# Side-chain changes in a minibinder against FliJ

The target is the flagellar protein FliJ from Desulfobacca acetoxidans.

Target sequence: MKTSGRFRFPLQTVLKVRILREELARLELAQAQGRLARSRKALAETETYIAGTLGRMKEEAVRNWKASEYQMLFRYLDHLKAARAGWQDQVAQNEAVVKEKMLALEKCHQERQLLENLREKKFVEFRRELTKFLENQSEAMVLARWRPSA

Starting binder sequence: KFDIKSIADDIVEAYKERKGEGADDADIAELREEIFKYLQKAKDLRDDVKDDADDSDDDDEAKDDELIARIKQIIDALEELLDELAEYEDDQ

Predicted complex (target, then binder):
């Protein structure tokens, strides 16, 4: 049996790939979180415009506005409500993607951890075999020095 | 559930057999293809983040730049692994 003095983990390149795969999954999550934040901001802005338009309609109720002016505000409010529904859908879609990316990241982390644990077990086994080899070699040197010329 | 020991044992046994038998070409080719797939995914992600930044009037150019830089580090590392695999094949 050939004993190497250097530890070599046969799956080291695979482990390197799993480390990079996990980091890529983390960056995919970061992109998805950014998209979610942007869609939430757009929804909040639309809701602000809806509230502002309703406030204007409330203030204008004490004025003698023409029917066409009220009709214009109602059309604008309808457009805002349609935009709100669109952003609500986009937020829901982005939330689902974030959840998907979080699960993918967890899977990548678990797979990396398995190989790291295996490497640790192989390293412990390597150290045990190296220690036995060095002890046997040291014992042989002591016995050789012990043999007196009889 | 994910069976740690079974998967690790299968991978280790395959590696030991191939290293000892000179049948490493299929394993290296499979690993190279996996690395190439992630390299392409990383490049696609970089392009997607750039497109997101270009489409946005927001503000946080530093966050987009940092994300792109981190993706580039992954691209560089995957290309380095491809070089390592080429050297490993030559040693086999």
């Amino acid at each position: 049996m050939k004993t190497s003095g250097r530890f070599r983990f046969p799956l080291q390149t695979v482990l390197k790939v799993r480390i990079l795969r996990e980091e890529l999954a983390r960056l995919e999550l970061a992109q998805a979180q950014g998209r979610l934040a942007r869609s939430r901001k757009a929804l909040a802005e639309t809701e602000t415009y809806i509230a502002g338009t309703l406030g204007r309609m409330k203030e204008e109720a004490v004025r003698n506005w023409k029917a066409s002016e009220y009709q214009m505000l109602f059309r604008y409010l309808d457009h805002l409500k349609a935009a709100r529904a669109g952003w609500q859908d986009q937020v829901a879609q982005n939330e689902a993607v974030v959840k998907e990316k979080m699960l993918a990241l967890e899977k990548c982390h678990q797979e990396r951890q398995l190989l790291e644990n295996l490497r640790e077990k192989k390293f412990v086994e390597f150290r045990r075999e190296l220690t036995k080899f060095l002890e046997n070699q040291s014992e042989a040197m002591v016995l050789a020095r012990w043999r007196p010329s009889a | 559930k994910f069976d740690i020991k079974s998967i690790a044992d299968d991978i280790v046994e395959a590696y030991k057999e191939r290293k000892g038998e000179g049948a490493d070409d299929a394993d290296i080719a499979e690993l190279r293809e996996e690395i190439f797939k992630y390299l392409q995914k990383a490049k696609d992600l970089r392009d997607d983040v750039k497109d997101d930044a270009d489409d946005s009037d927001d503000d946080d150019e530093a966050k987009d730049d940092e994300l792109i830089a981190r993706i580039k580090q992954i691209i560089d590392a995957l290309e380095e692994l491809l070089d390592e695999l080429a050297e490993y094949e030559d040693d086999q």

All structures and effects on binding described here are predicted by computation; none has been measured.

1. K16Y with L67F is predicted to be neutral, so the starting binder remains the reference. In binder helix 3, L67 rests against target L27, while the larger F67 also reaches target A30 and Q31. In helix 1, Y16 meets target K122, where the lysine had no lasting partner. The binder moves, however, and its gains are accompanied by losses, including the salt bridge from its D64 to target R38.

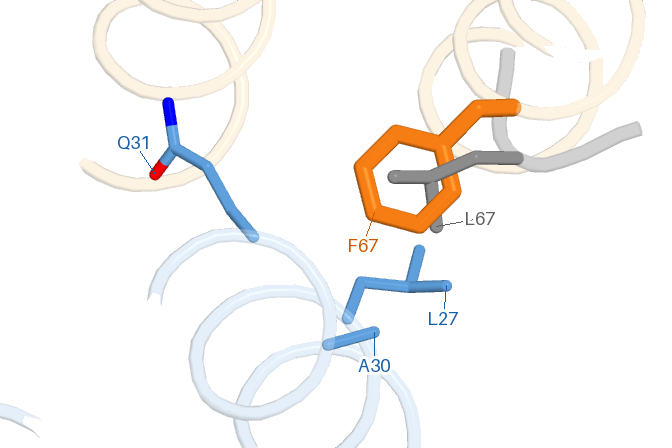
L67F beside target L27, A30 and Q31, with the old side chain in gray, the new one in orange and target residues in blue. Here and below, any dashes link polar atoms that lie close in one sampled model; the text goes by what most predictions agree on, which may be fewer bonds.

2. E34K with L67F also makes no predicted difference and is not kept. Binder E34, in helix 2, only grazes target V17, R18 and R21; lysine holds none of them, as might be expected of a positive charge near arginines. F67 covers target L27 and A30, and binder D64 again loses its salt bridge. Neither pairing shows a net benefit from a ring at 67.

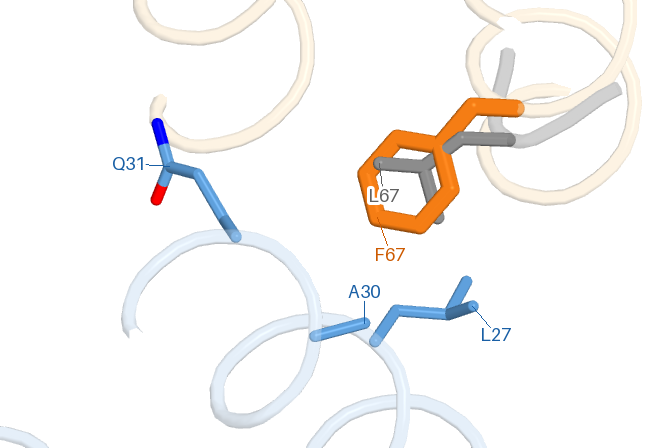
L67F with target L27, A30 and Q31.

3. I7V with D10Q is predicted to be helpful, and this variant becomes the reference. Neither helix 1 position holds the target before or after, so local contacts do not explain the result. The binder settles differently: its L31 gains target V17, its I74 gains target L27, and its E34 forms a salt bridge with target R21. The benefit may be indirect, and it cannot be assigned to either change alone.

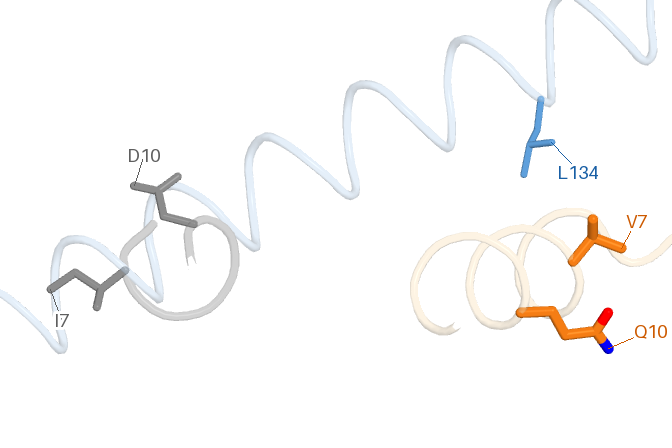
I7V and D10Q with target L134, the old binder superimposed on the new pose.

4. For A23R with D24E, in the loop after binder helix 1, the prediction is neutral and the reference stands. A23 brushes target F9; the longer arginine brushes target R8 and L11 too, without gripping any of them. Position 24 stays free with either acid. Elsewhere, a salt bridge from binder D59 to target K41 disappears at no evident cost.

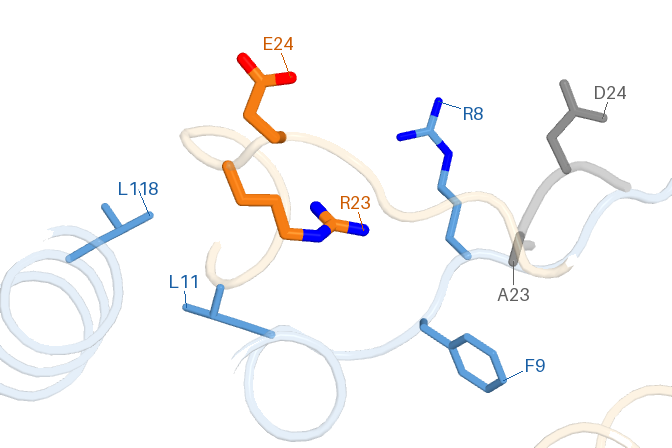
A23R and D24E with target R8, F9, L11 and L118, the old binder overlaid on the new pose.

5. Y38W with I74N is predicted to be harmless but brings no gain, and is set aside. In binder helix 2, tryptophan keeps the tyrosine's contact with target R21 and adds target L24. In helix 3, I74 lies against target E23, L24 and L27, whereas N74 exchanges that packing for a hydrogen bond to the backbone of target L20. The larger ring may offset the lost nonpolar contact, though the pair does not establish this.

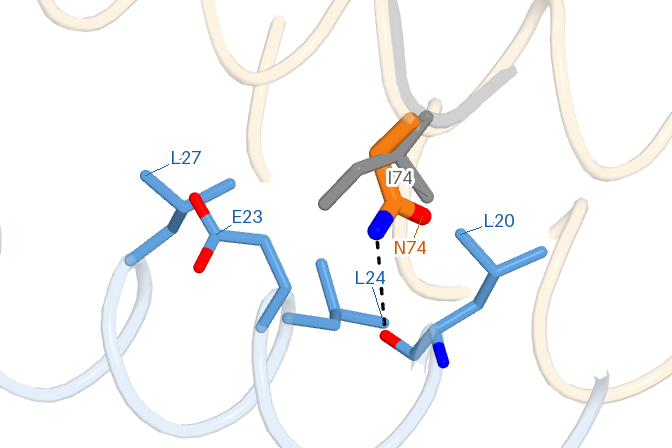
I74N among target L20, E23, L24 and L27.

6. K16V with V49A is predicted to be harmful and is discarded. Binder V49, in helix 2, sits against target Q31, which the shorter alanine hardly reaches. V16 only skims target L11, replacing a lysine with no firm contact. As the binder moves, its I28 and Y88 pick up target F9 and P10, but its D52 loses a hydrogen bond to target Q31 and its D59 loses target K41. A looser fit around Q31 is a plausible cause, although V16 may contribute.

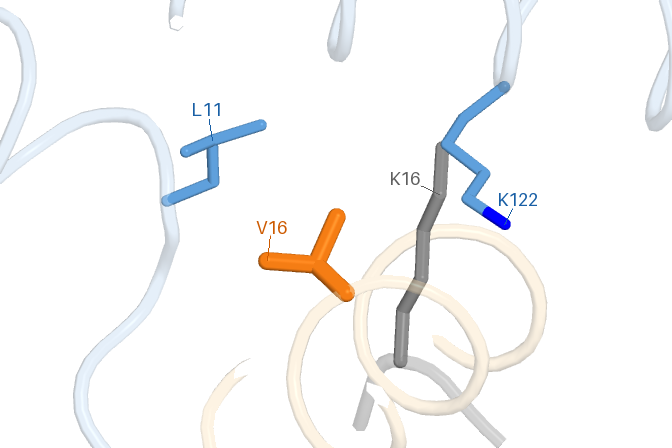
K16V with target L11 and K122, the old binder superimposed on the new pose.

7. The prediction for D48S with L78F is helpful, making this the new reference, with V7 and Q10 retained. In binder helix 2, D48 has only glancing contact with target Q31 and R35, while S48 hydrogen-bonds to both. A small hydroxyl may fit here better than a carboxylate, despite the nearby positive charge. In helix 3, F78 meets target L20 as leucine did, but offers a broader nonpolar face. Either change, or both, could account for the gain.

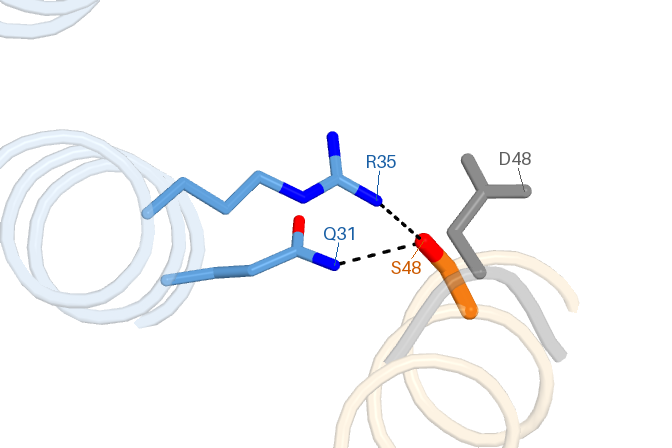
D48S with target Q31 and R35.

8. K16R with E21D leaves predicted binding about the same and is not adopted. Binder K16 lies at the edge of target F7 and R8. Arginine comes up against R8, adding contact but also bringing like charges together, effects that may cancel. Binder loop position 21 has no regular partner as either glutamate or aspartate.

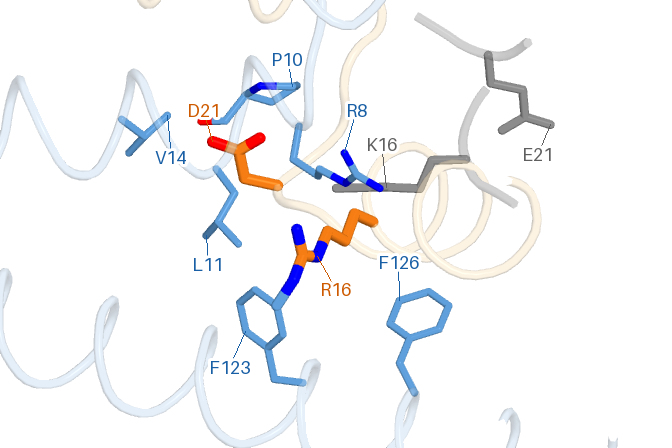
E21D and K16R with target R8, P10, L11, V14, F123 and F126, the old binder overlaid on the new pose.

9. Combining L67Q and F78H, both in binder helix 3, is predicted to be harmful, so the reference is unchanged. L67 fits against target L27, A30 and Q31, and glutamine keeps only a faint touch with them. H78 still meets target L20, but with a more polar ring, and binder I74 loses target L27. Both changes put polar groups against leucines, which probably weakens the hydrophobic contact; their separate costs are unknown.

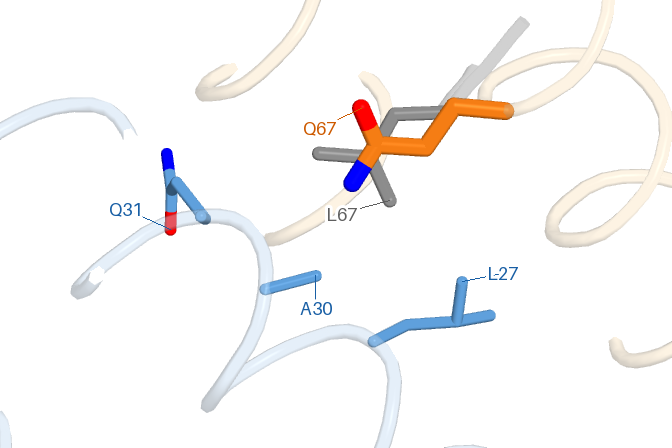
L67Q facing target L27, A30 and Q31.

10. V12I with Y88I is a neutral pair in the prediction and is not carried forward. Position 12, in binder helix 1, is now clear of the target with either side chain. Near the end of helix 3, isoleucine takes over the tyrosine's contact with target F9, suggesting that this contact does not require an aromatic partner.

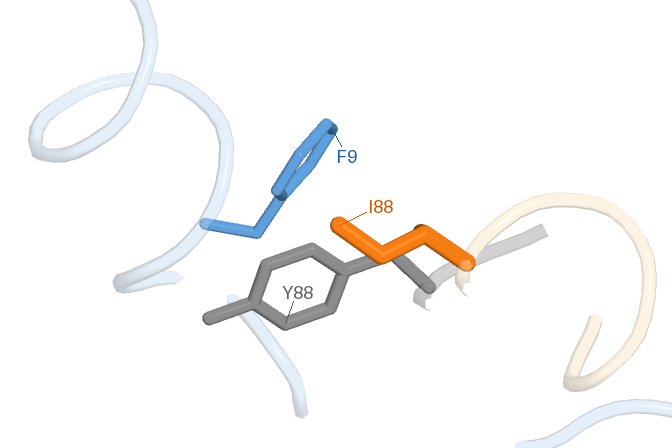
Y88I next to target F9.

11. I28L with I35V, both in binder helix 2, is predicted to be harmless without improving on the reference, which stays. L28 reaches target F9, which I28 did not hold, and binder L31 joins it there. The smaller V35 preserves the contact with target V17. Meanwhile binder I74 slips off target L24, so packing seems redistributed more than improved.

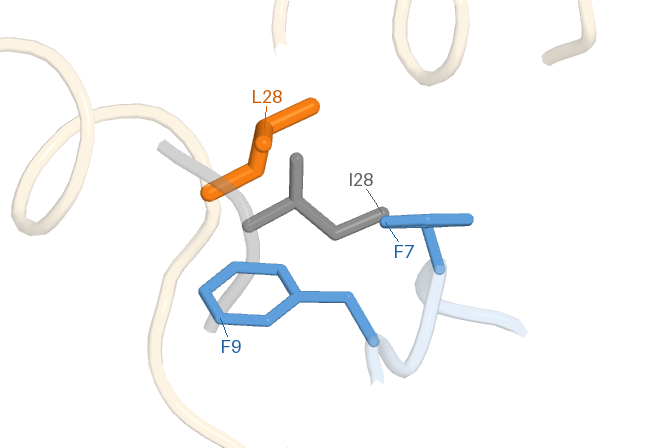
I28L with target F7 and F9.

12. R70Q with E84M has no appreciable predicted effect and is dropped. Both lie in binder helix 3. Glutamine leans on target L27 as the arginine did, presumably through the carbon stem common to both. Methionine gives up the salt bridge from E84 to target K16 and finds no replacement. That ion pair may be worth little, as is common for charges exposed to water.

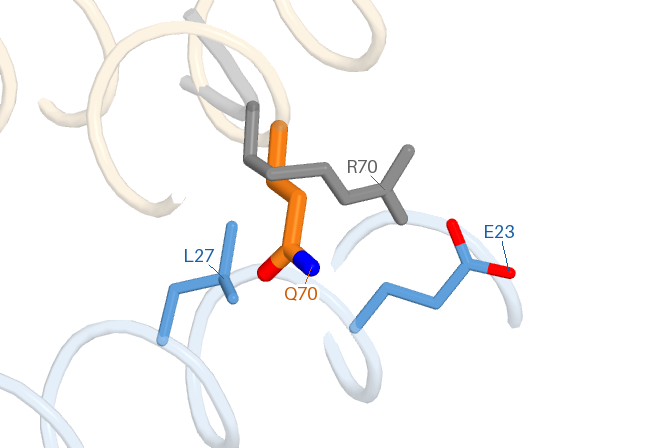
R70Q with target E23 and L27.

13. With K41I and D60F, the predicted outcome is neutral and the reference holds. In binder helix 2, I41 makes nonpolar contact with target L24, which the lysine only skirted. In helix 3, F60 trades the aspartate's salt bridge with target R38 for packing against target A37, R38 and K41. Binder D52 also loses its bridge to R38, and binder E34 and I74 lose packing, perhaps balancing the new contacts.

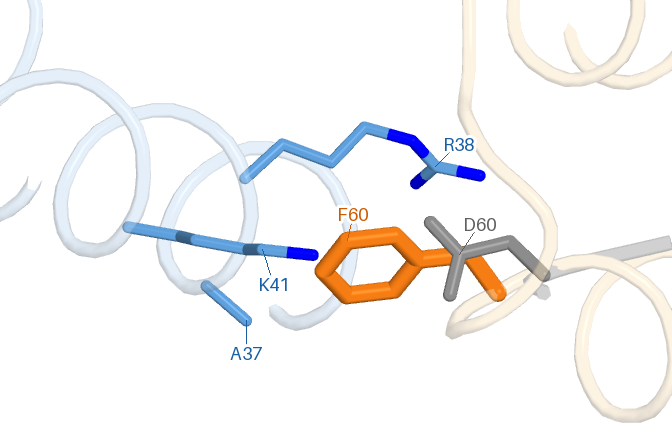
D60F with target A37, R38 and K41.

14. S56N with I74K is predicted to be harmless, though no better, and is not retained. In the loop before binder helix 3, asparagine reaches far enough to hydrogen-bond to target R38, which serine scarcely met. K74 gives up target L24 and L27 but stays against target E23 and forms a salt bridge with it. As with N74, a polar side chain appears tolerable here when it finds a partner.

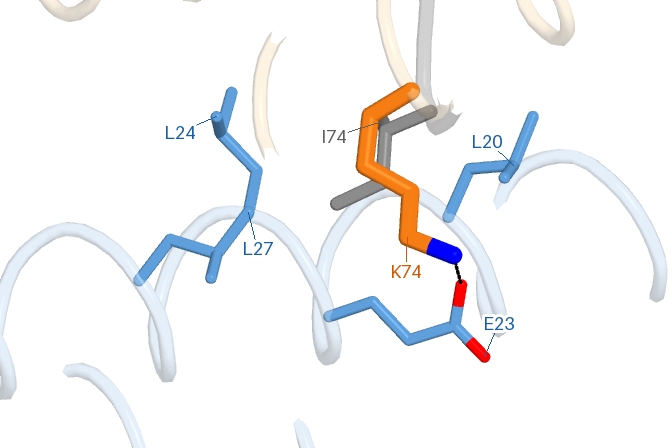
I74K among target L20, E23, L24 and L27.

15. E84Q with Y88E, toward the end of binder helix 3, comes out neutral in the prediction and is left behind. Q84 lacks the charge for a salt bridge and only brushes target K16. E88 leaves target F9 and sits loosely near target R6, P10 and T13. Together with the M84 and I88 variants, this suggests that the end of the helix contributes little.

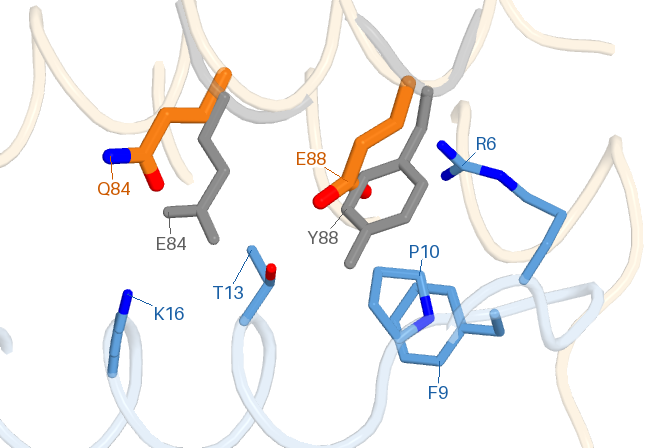
Y88E and E84Q with target R6, F9, P10, T13 and K16.

16. K16R with V49T is predicted to be neutral, and the reference is kept. This time binder R16 finds no stable partner. Threonine, similar in size to valine, replaces packing against target Q31 with a hydrogen bond to it. Binder D52 loses its own bond to Q31, S48 its bond to target R35, and I74 its contact with target L24. Unlike alanine, threonine still engages Q31, which may explain why it is tolerated.

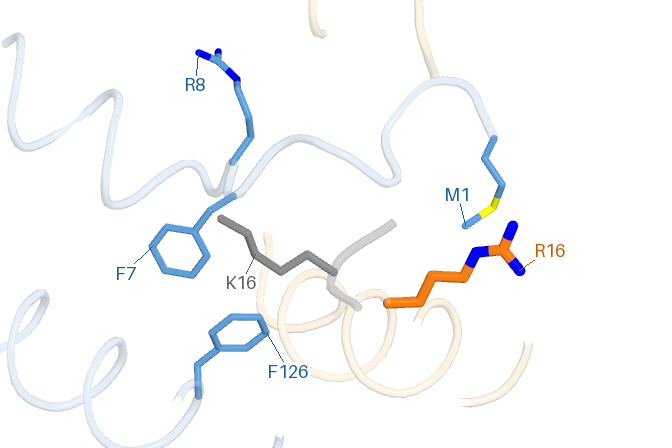
K16R with target M1, F7, R8 and F126.

17. Changing D9L and R18M together in binder helix 1 yields no predicted advantage or penalty, and neither is kept. Neither position engages the target before or after, so the new nonpolar side chains have no evident surface to bury against it. With a shift of the binder, its L31 exchanges target T13 for F9.

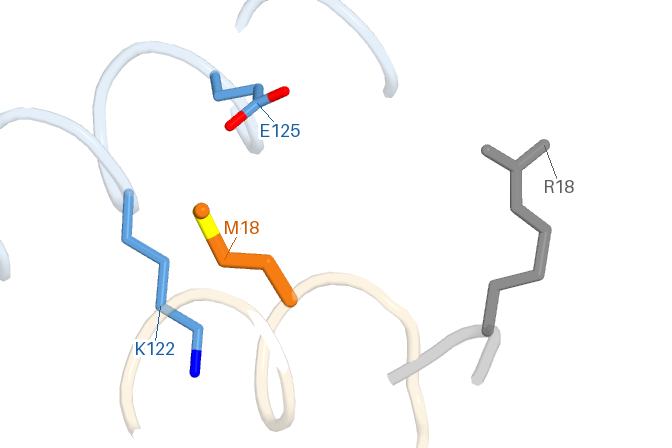
R18M with target K122 and E125, the old binder superimposed on the new pose.

18. K5R with I11V, also in binder helix 1, is predicted to be harmless, with no gain to displace the reference. Position 5 keeps its positive charge and stays away from the target. V11 meets target L130 just as I11 does, so this contact seems to tolerate the loss of a carbon.

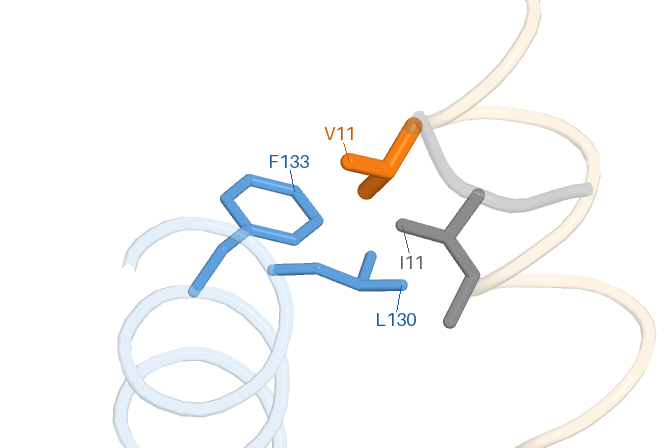
I11V with target L130 and F133.

The best design overall is variant 7, which carries I7V, D10Q, D48S and L78F. It is predicted to bind far better than the starting binder, and its interface is modelled with confidence.

Final binder sequence: KFDIKSVADQIVEAYKERKGEGADDADIAELREEIFKYLQKAKDLRDSVKDDADDSDDDDEAKDDELIARIKQIIDAFEELLDELAEYEDDQ

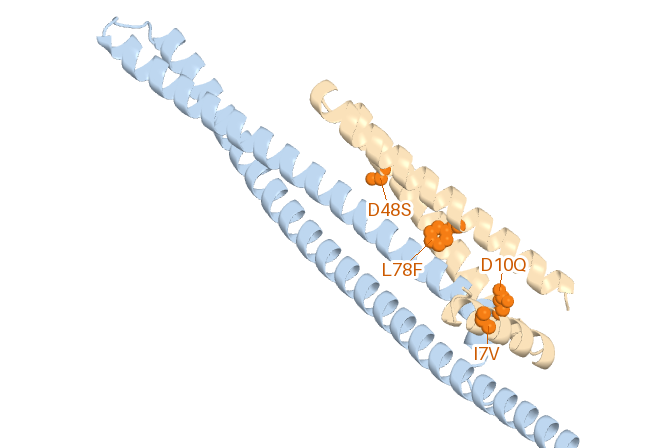
The whole final complex, with the target in pale blue, the binder in pale orange and side chains that differ from the start as orange spheres.

The predictions favor a binder whose helices 2 and 3 lay nonpolar side chains along target V17, L20, L24 and L27. Binder L31 and I35 cover V17, A77 and F78 cover L20, A42 meets L24, and L45, L67, I71 and I74 gather around L27. Leucine suffices at 67, and phenylalanine at 78 belongs to a favorable pair. Helix 1 adds contacts from I11 and Y15 to target L130 and F126.

Around this strip, the favored design answers the target's polar groups. Binder S48 and D52 hydrogen-bond to target Q31, with valine at 49, or a threonine of similar size, alongside. Binder E34 pairs with target R18 and R21, D52 with target R35 and R38, and D60 with R38, although the salt bridges to R38 appear replaceable. Binder positions 74, 84 and 88 accept varied chemistry.

The combinations to avoid, by these predictions, are polar residues at both 67 and 78, and alanine at 49 with valine at 16. Extra contacts alone often bring no predicted gain. Because every variant pairs two changes and moves the binder, these preferences are inferences about combinations more than rules for single residues.